User: The target is ribonuclease VapC from Campylobacterales: MIFVDTCILIEYSKGRIVWTEEEKKDYCISSIVQLEFLVGALNKKELREFNKILKNWNIANIDQDIVELSVELMNRYGLSHGMGVYDAIIAATCMVYDLPLWTHNKKDFKFLDMVLVDR

The starting antibody Fv, numbered sequentially along each chain, is: VH: QVQLVQSGAEVKKPGASVKVSCKASGYTSTFGLMNWVRQATGQGLEWMGGMGPQPFLTGYAQKFQGRVTMTTNTAISTAYMELSSLRSEDTAVYYCVRIKFRGLSGLPGNTNEPWGQGTLVTVSS VL: QSVLTQPPSASGTPGQRVTISCSGSSSNIGNYYVSWYQQLPGTAPKLLIYSNDQRPSGVPDRFSGSKSGTSASLAIGGLQSEDEADYYCAAIRFGVNVKVVFGGGTRLTVL

In silico complex, binder last:
Amino acid sequence: MIFVDTCILIEYSKGRIVWTEEEKKDYCISSIVQLEFLVGALNKKELREFNKILKNWNIANIDQDIVELSVELMNRYGLSHGMGVYDAIIAATCMVYDLPLWTHNKKDFKFLDMVLVDR
Amino acid sequence: QVQLVQSGAEVKKPGASVKVSCKASGYTSTFGLMNWVRQATGQGLEWMGGMGPQPFLTGYAQKFQGRVTMTTNTAISTAYMELSSLRSEDTAVYYCVRIKFRGLSGLPGNTNEPWGQGTLVTVSS
Amino acid sequence: QSVLTQPPSASGTPGQRVTISCSGSSSNIGNYYVSWYQQLPGTAPKLLIYSNDQRPSGVPDRFSGSKSGTSASLAIGGLQSEDEADYYCAAIRFGVNVKVVFGGGTRLTVL
């Protein structure tokens, strides 16, 4: 099981990454990634298509443990590393579930004690 | 696969200190969730302390507060537990373990929780 | 000192279902994630259940966990002779505060 960030989800949505339904079961997203993906819809038709793309995805919801950890990450790294709110929540989600993250932006996460997928 | 390999058995006198090492190898080399558990002969498991999801988030069991220090050296993928002011009741096997606590509901677990092989620490005069 | 109460022993015959209880309070099991460990003689403990009811890879589905209120339970179906071991519950809180509490253990005998 591997978490993907929004950039990977976008590549999947555009067909640059192709998964069978069986392969897709090995991937999950934070609900913050779901929200970031949906916010990019320009009209009702795109919003319906984006929700269709997310159908049957494994989605990890944000809970109190994830929020509390996100705050601690911001307290520790917000100023020193310019950590964004979405990246803090994505990282905290991966840490709480103890699962690796796949991202094209490894530099945004490599200072954290977490596993990044080597791809 | 992640493996945890601990330092060898030690014999100490009362009042001394011991520092047990735990070297991580394999796919993940993170130290978040690294914890220490001990077990005296014929006794149950006793949590000593450890790290939360990030190494800077630490907690110690009240019984060991002030006597135990847990540190890491990421350059050599090694965690340490140091117990000071040793007493005979500190004679036990000491384990390092990366504790898994969360899973996605309804999905099969794909998570290992590695334990070190244990380090016997004997405290005798 | 354990604040989680387990029966000191349990027994069953091959093929039976055995349940091991773990009783705590609102200050531990009620707000914590529950795990279960198996310890064979002379070995390190092995994780059987985490996150109250989740089974890691390689653990047979005859092992199951549940949590209700301030209590947790480990069930072992289709009991086998190799299940003879010590079993520990643990209550785990990880966030900004780190705390783990073990139960006293249950010695399971397979008759």

All structures and binding outcomes here are computed predictions, with no assay behind them.

Is heavy Q54L a predicted improvement or a regression in binding?

Model: A regression. Heavy Q54 rests against target L73, M95 and D113 and hydrogen-bonds to the D113 backbone. Leucine adds target L69 and E72 but cannot make that bond, and contacts with target V115 and Y77 disappear elsewhere. These losses probably outweigh the new packing.

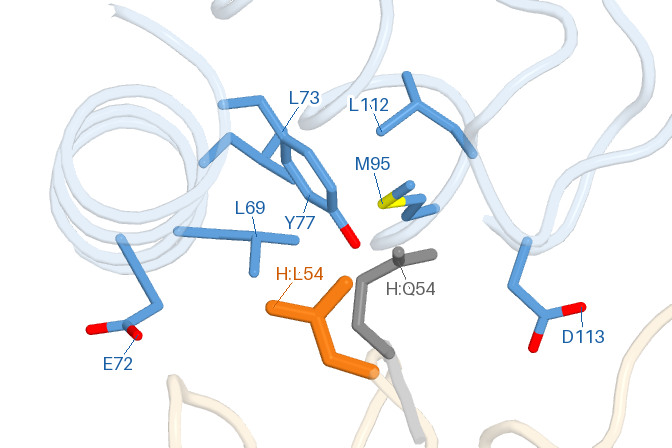
Heavy Q54L is shown near target L69, L73, M95 and D113, with the old side chain gray, the new one orange and target residues blue. The close-ups each come from a single predicted structure, whose polar contacts are dashed; the description keeps to bonds found in a majority of the models.

User: Tell me whether heavy T30K + heavy R102H + light V96R leaves predicted binding better or worse.

Model: Far worse, with no reliable pose. Beforehand, heavy T30 touches target D113 and M114, light V96 touches target E72, and heavy R102 forms salt bridges with target D63 and D65. A shorter, mostly neutral histidine would struggle to keep those bridges, though no substitution is isolated.

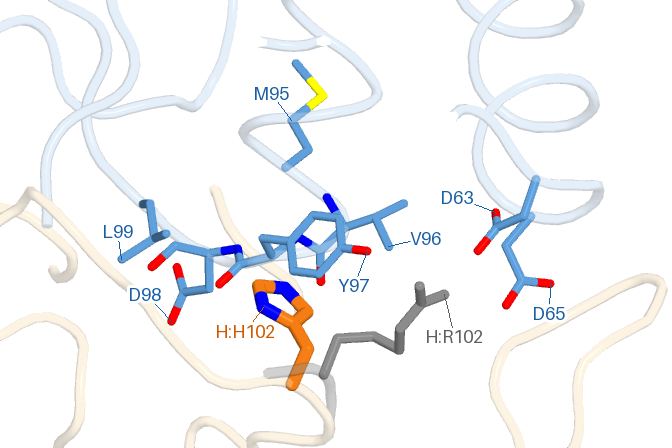
Heavy R102H is overlaid on the earlier pose near target D63, D65 and Y97.

User: How does heavy G103D alter the modelled interaction?

Model: It diminishes it. Heavy G103 in CDR-H3 only grazes target Y97, and the variant cannot be placed confidently. The loop may need glycine's flexibility, but the contacts do not establish that.

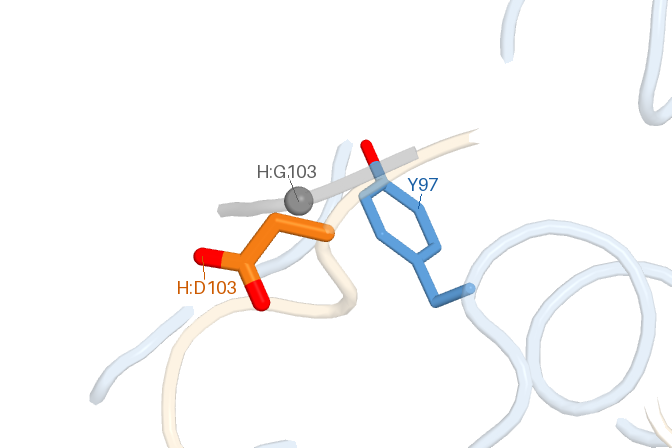
Heavy G103D is overlaid on the earlier pose beside target Y97.

User: Is heavy F56Y expected to be an improvement or a regression?

Model: An improvement, and it becomes the working design. The CDR-H2 ring still lies against target R76 and Y77, while the added hydroxyl hydrogen-bonds to target E72, which heavy L57 now touches too. Adding a polar contact while keeping the aromatic packing plausibly explains the gain.

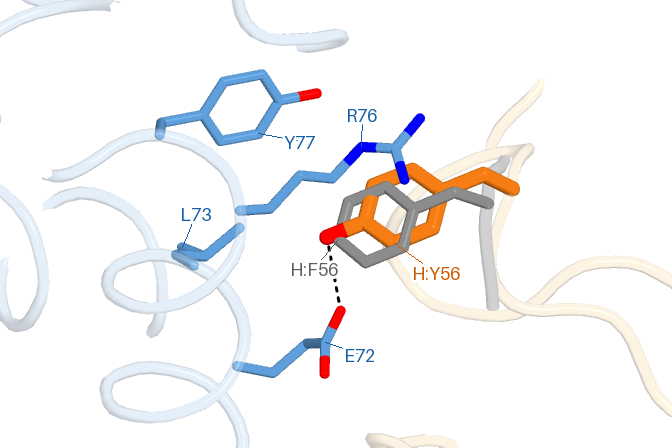
Heavy F56Y is shown with target E72, R76 and Y77.

User: Does heavy F31M leave predicted binding better or worse than the working design?

Model: Neither; it looks about equal, so heavy F31 stays. This CDR-H1 position bonds to target D113 through its backbone, which either residue can supply.

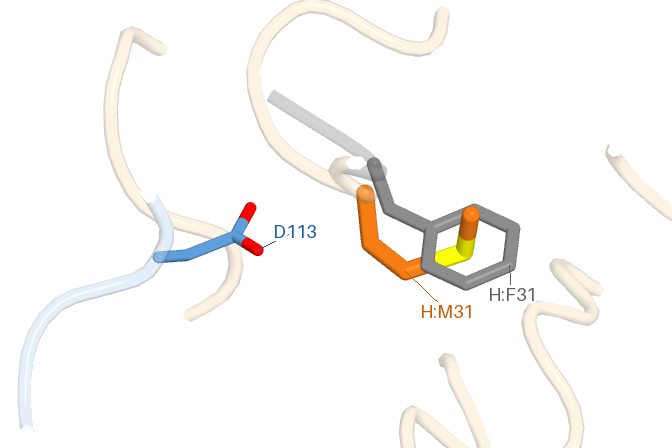
Heavy F31M is shown beside target D113.

User: State how heavy L104A alters the computed interaction.

Model: It is diminished. Heavy L104 spans target C28, A60 and Y97, whereas alanine reaches only Y97. Heavy L107 picks up target A60, apparently too little to replace the missing hydrophobic bulk.

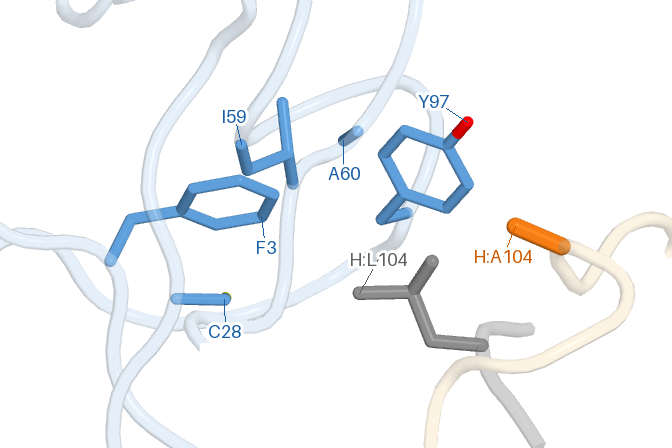
Heavy L104A is shown with target C28, A60 and Y97.

User: Is heavy T30L + heavy F31M + heavy Q54L a predicted improvement or a regression?

Model: An improvement, and all three join the working design. Heavy L30 keeps target D113 and M114 and adds V115, while heavy M31 retains the backbone bond. Heavy L54 trades its bond to target D113 for a hydrophobic patch of L69, L73 and M95. Heavy Y56 loses its bond to target E72 and its contact with Y77.

Heavy Q54L alone hurts the starting design, so context seems to matter. The extra packing from heavy L30 may compensate, but the gain belongs to the combination.

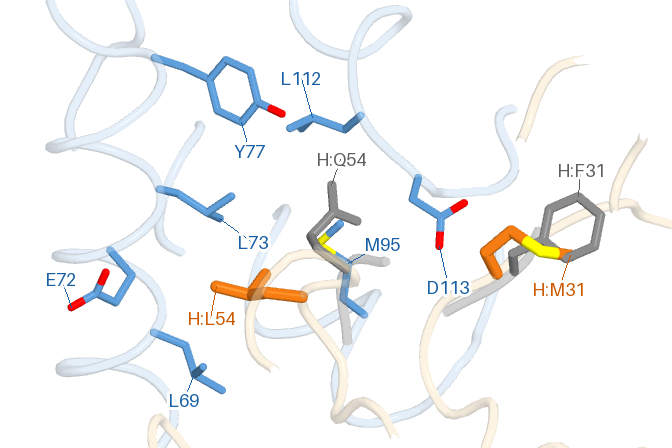
Heavy Q54L and F31M are shown with target L69, L73, M95 and D113.

User: Tell me whether heavy L57I + heavy K100Y + heavy L107D makes modelled binding better or worse.

Model: Far worse. Heavy I57 still touches target E72. Heavy Y100 lies against target D98 but gives up lysine's bond to the target Y97 backbone. Heavy D107 keeps target M1 and loses N58, putting charge where leucine was packed. The latter two substitutions are the likelier causes.

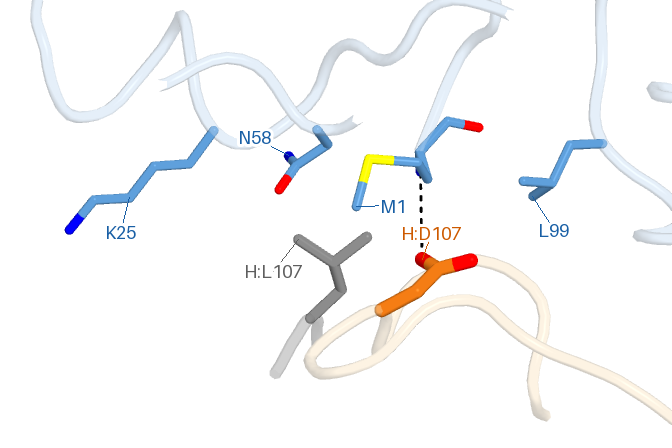
Heavy L107D is shown near target M1 and N58.

User: How does heavy P53K + heavy L107I + light G95K alter the predicted interaction?

Model: It is greatly diminished. Heavy K53 exchanges target M95 for L69, heavy I107 moves from target M1 toward I59 and A60, and light K95 forms a salt bridge with target E68 where glycine made little contact. The pose shifts and heavy K100 loses its bond to target Y97, suggesting that the new contacts come at the expense of overall fit.

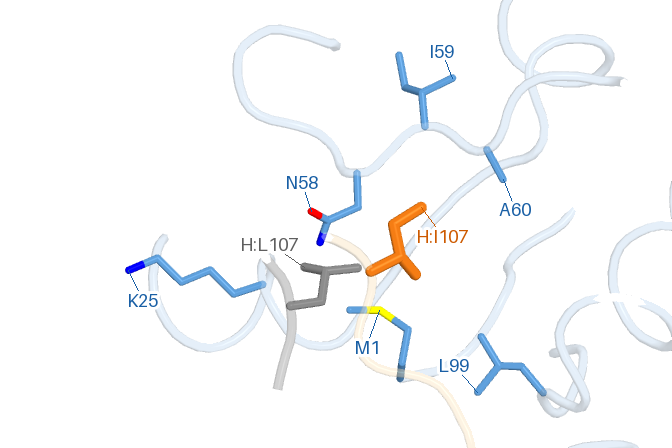
Heavy L107I is shown with target M1, N58, I59 and A60.

User: Is heavy L30I + heavy R98M + heavy R102W a computed improvement or a regression?

Model: A large regression, without a trustworthy pose. In the working design, heavy R98 pairs with target D98, and heavy R102 with target D63. Neutral replacements cannot form these salt bridges, a plausible cause, although heavy I30 may also disturb the packing at target D113 to V115.

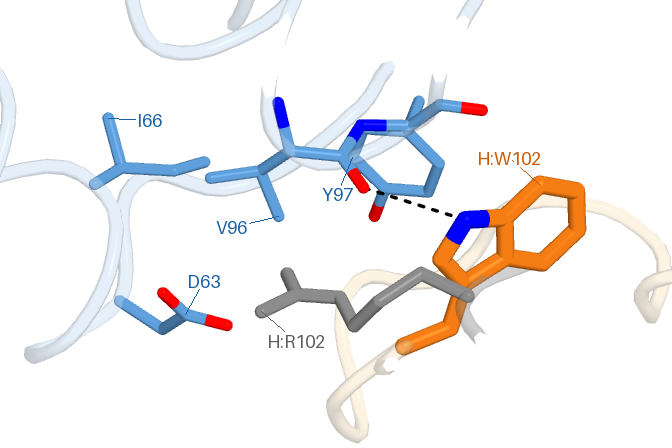
Heavy R102W is shown near target D63, V96 and Y97.

User: Is binding expected to be better or worse with light F94R?

Model: Far worse. Light F94 in CDR-L3 only brushes target L69, and arginine gains a salt bridge with target D65. However, heavy L54 loses target L73 and M95, and heavy F101 loses target V96. That lost hydrophobic packing probably costs more than the charge pair returns.

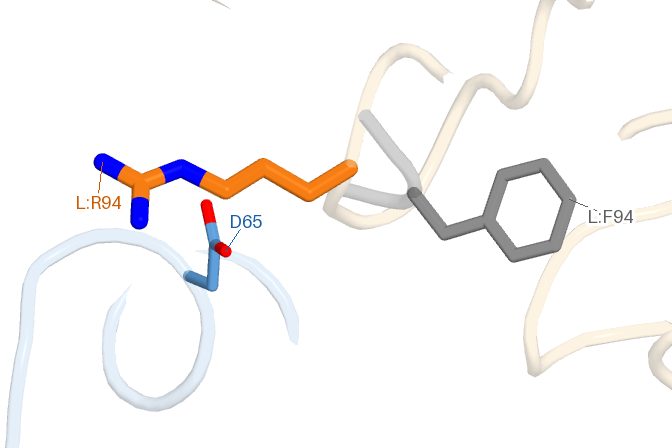
Light F94R is shown beside target D65.

User: State how heavy P53R alters the modelled interaction.

Model: It is sharply diminished. Proline sits against target M95 and V96, while arginine touches only target L69. Contacts with target V115, D98 and D113 also drop away elsewhere. Compact, rigid proline may hold CDR-H2 in a shape that a long, charged residue cannot.

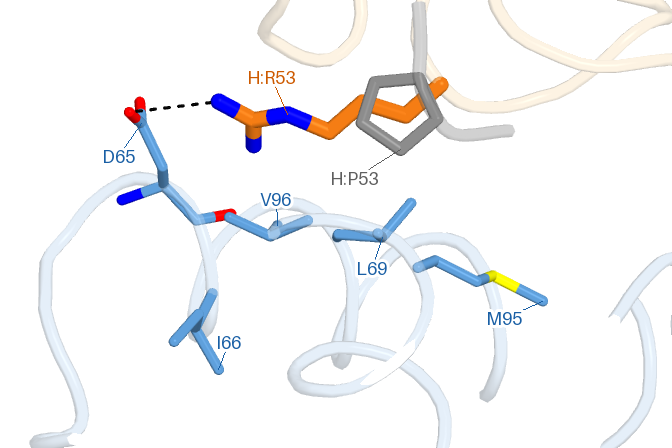
Heavy P53R is shown with target L69, M95 and V96.

User: Is heavy L30Y + heavy G32K + heavy L104W a predicted improvement or a regression?

Model: A large regression. Heavy Y30 loses target M114 and V115, and heavy W104 swaps target A60 for N58. Heavy K32 gains a salt bridge with target D98, but heavy positions 31 and 32 both lose their backbone bonds to target D113. The added bulk may prevent a close approach.

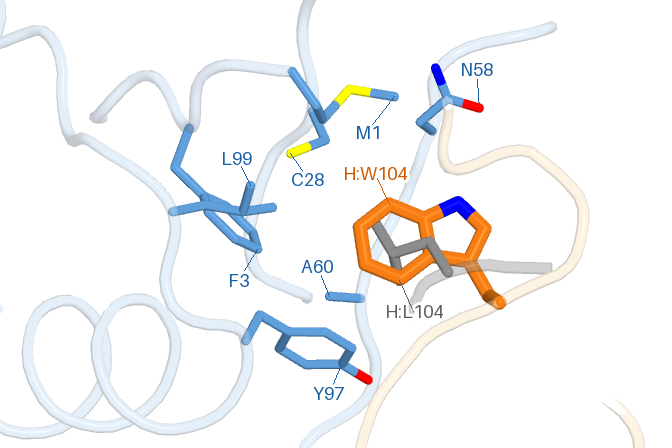
Heavy L104W is shown with target C28, N58, A60 and Y97.

User: Does heavy L54F leave computed binding better or worse?

Model: Far worse, and no dependable pose emerges. Leucine fits against target L69, L73 and M95. Phenylalanine is also hydrophobic, so its larger, rigid ring is the likely problem.

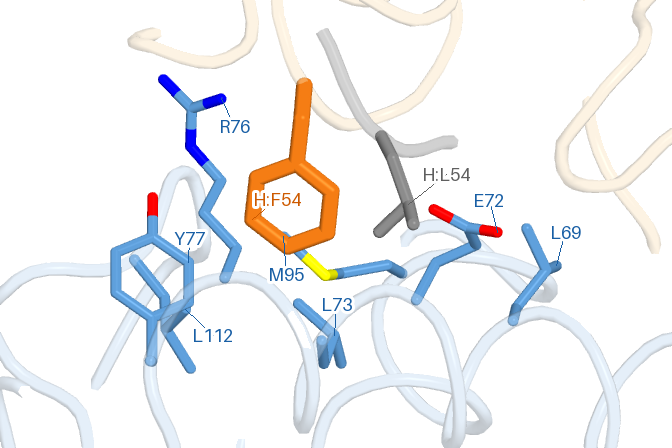
Heavy L54F is overlaid on the earlier pose near target L69, L73 and M95.

User: Which design is best overall, and what does this target want?

Model: The best carries heavy T30L + heavy F31M + heavy Q54L + heavy F56Y. It is predicted to bind far better than the start, with moderate confidence in its interface: VH: QVQLVQSGAEVKKPGASVKVSCKASGYTSLMGLMNWVRQATGQGLEWMGGMGPLPYLTGYAQKFQGRVTMTTNTAISTAYMELSSLRSEDTAVYYCVRIKFRGLSGLPGNTNEPWGQGTLVTVSS VL: QSVLTQPPSASGTPGQRVTISCSGSSSNIGNYYVSWYQQLPGTAPKLLIYSNDQRPSGVPDRFSGSKSGTSASLAIGGLQSEDEADYYCAAIRFGVNVKVVFGGGTRLTVL

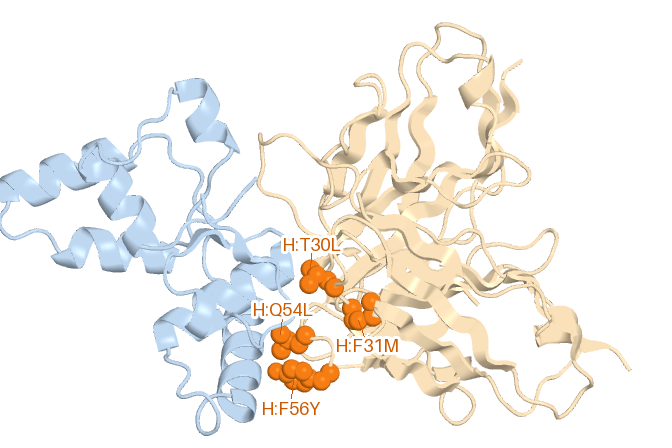
The final complex shows the target in pale blue, the binder in pale orange and the substituted side chains as orange spheres.

The predictions favor medium-sized hydrophobic residues: heavy L30 against target M114 and V115, together with heavy L54 against target L69, L73 and M95, and heavy L104 against target C28, A60 and Y97. They also favor proline at heavy 53, tyrosine at heavy 56 near target R76, and glycine at heavy 103.

The favored polar contacts are backbone bonds from heavy 31 and 32 to target D113, heavy K100's bond to target Y97, and salt bridges from heavy R98 and R102 to target D98 and D63, though the support for these comes mostly from combined substitutions. The predictions discourage enlarging heavy L54 to an aromatic, shrinking heavy L104, and adding charges that displace existing packing, even when they create a salt bridge.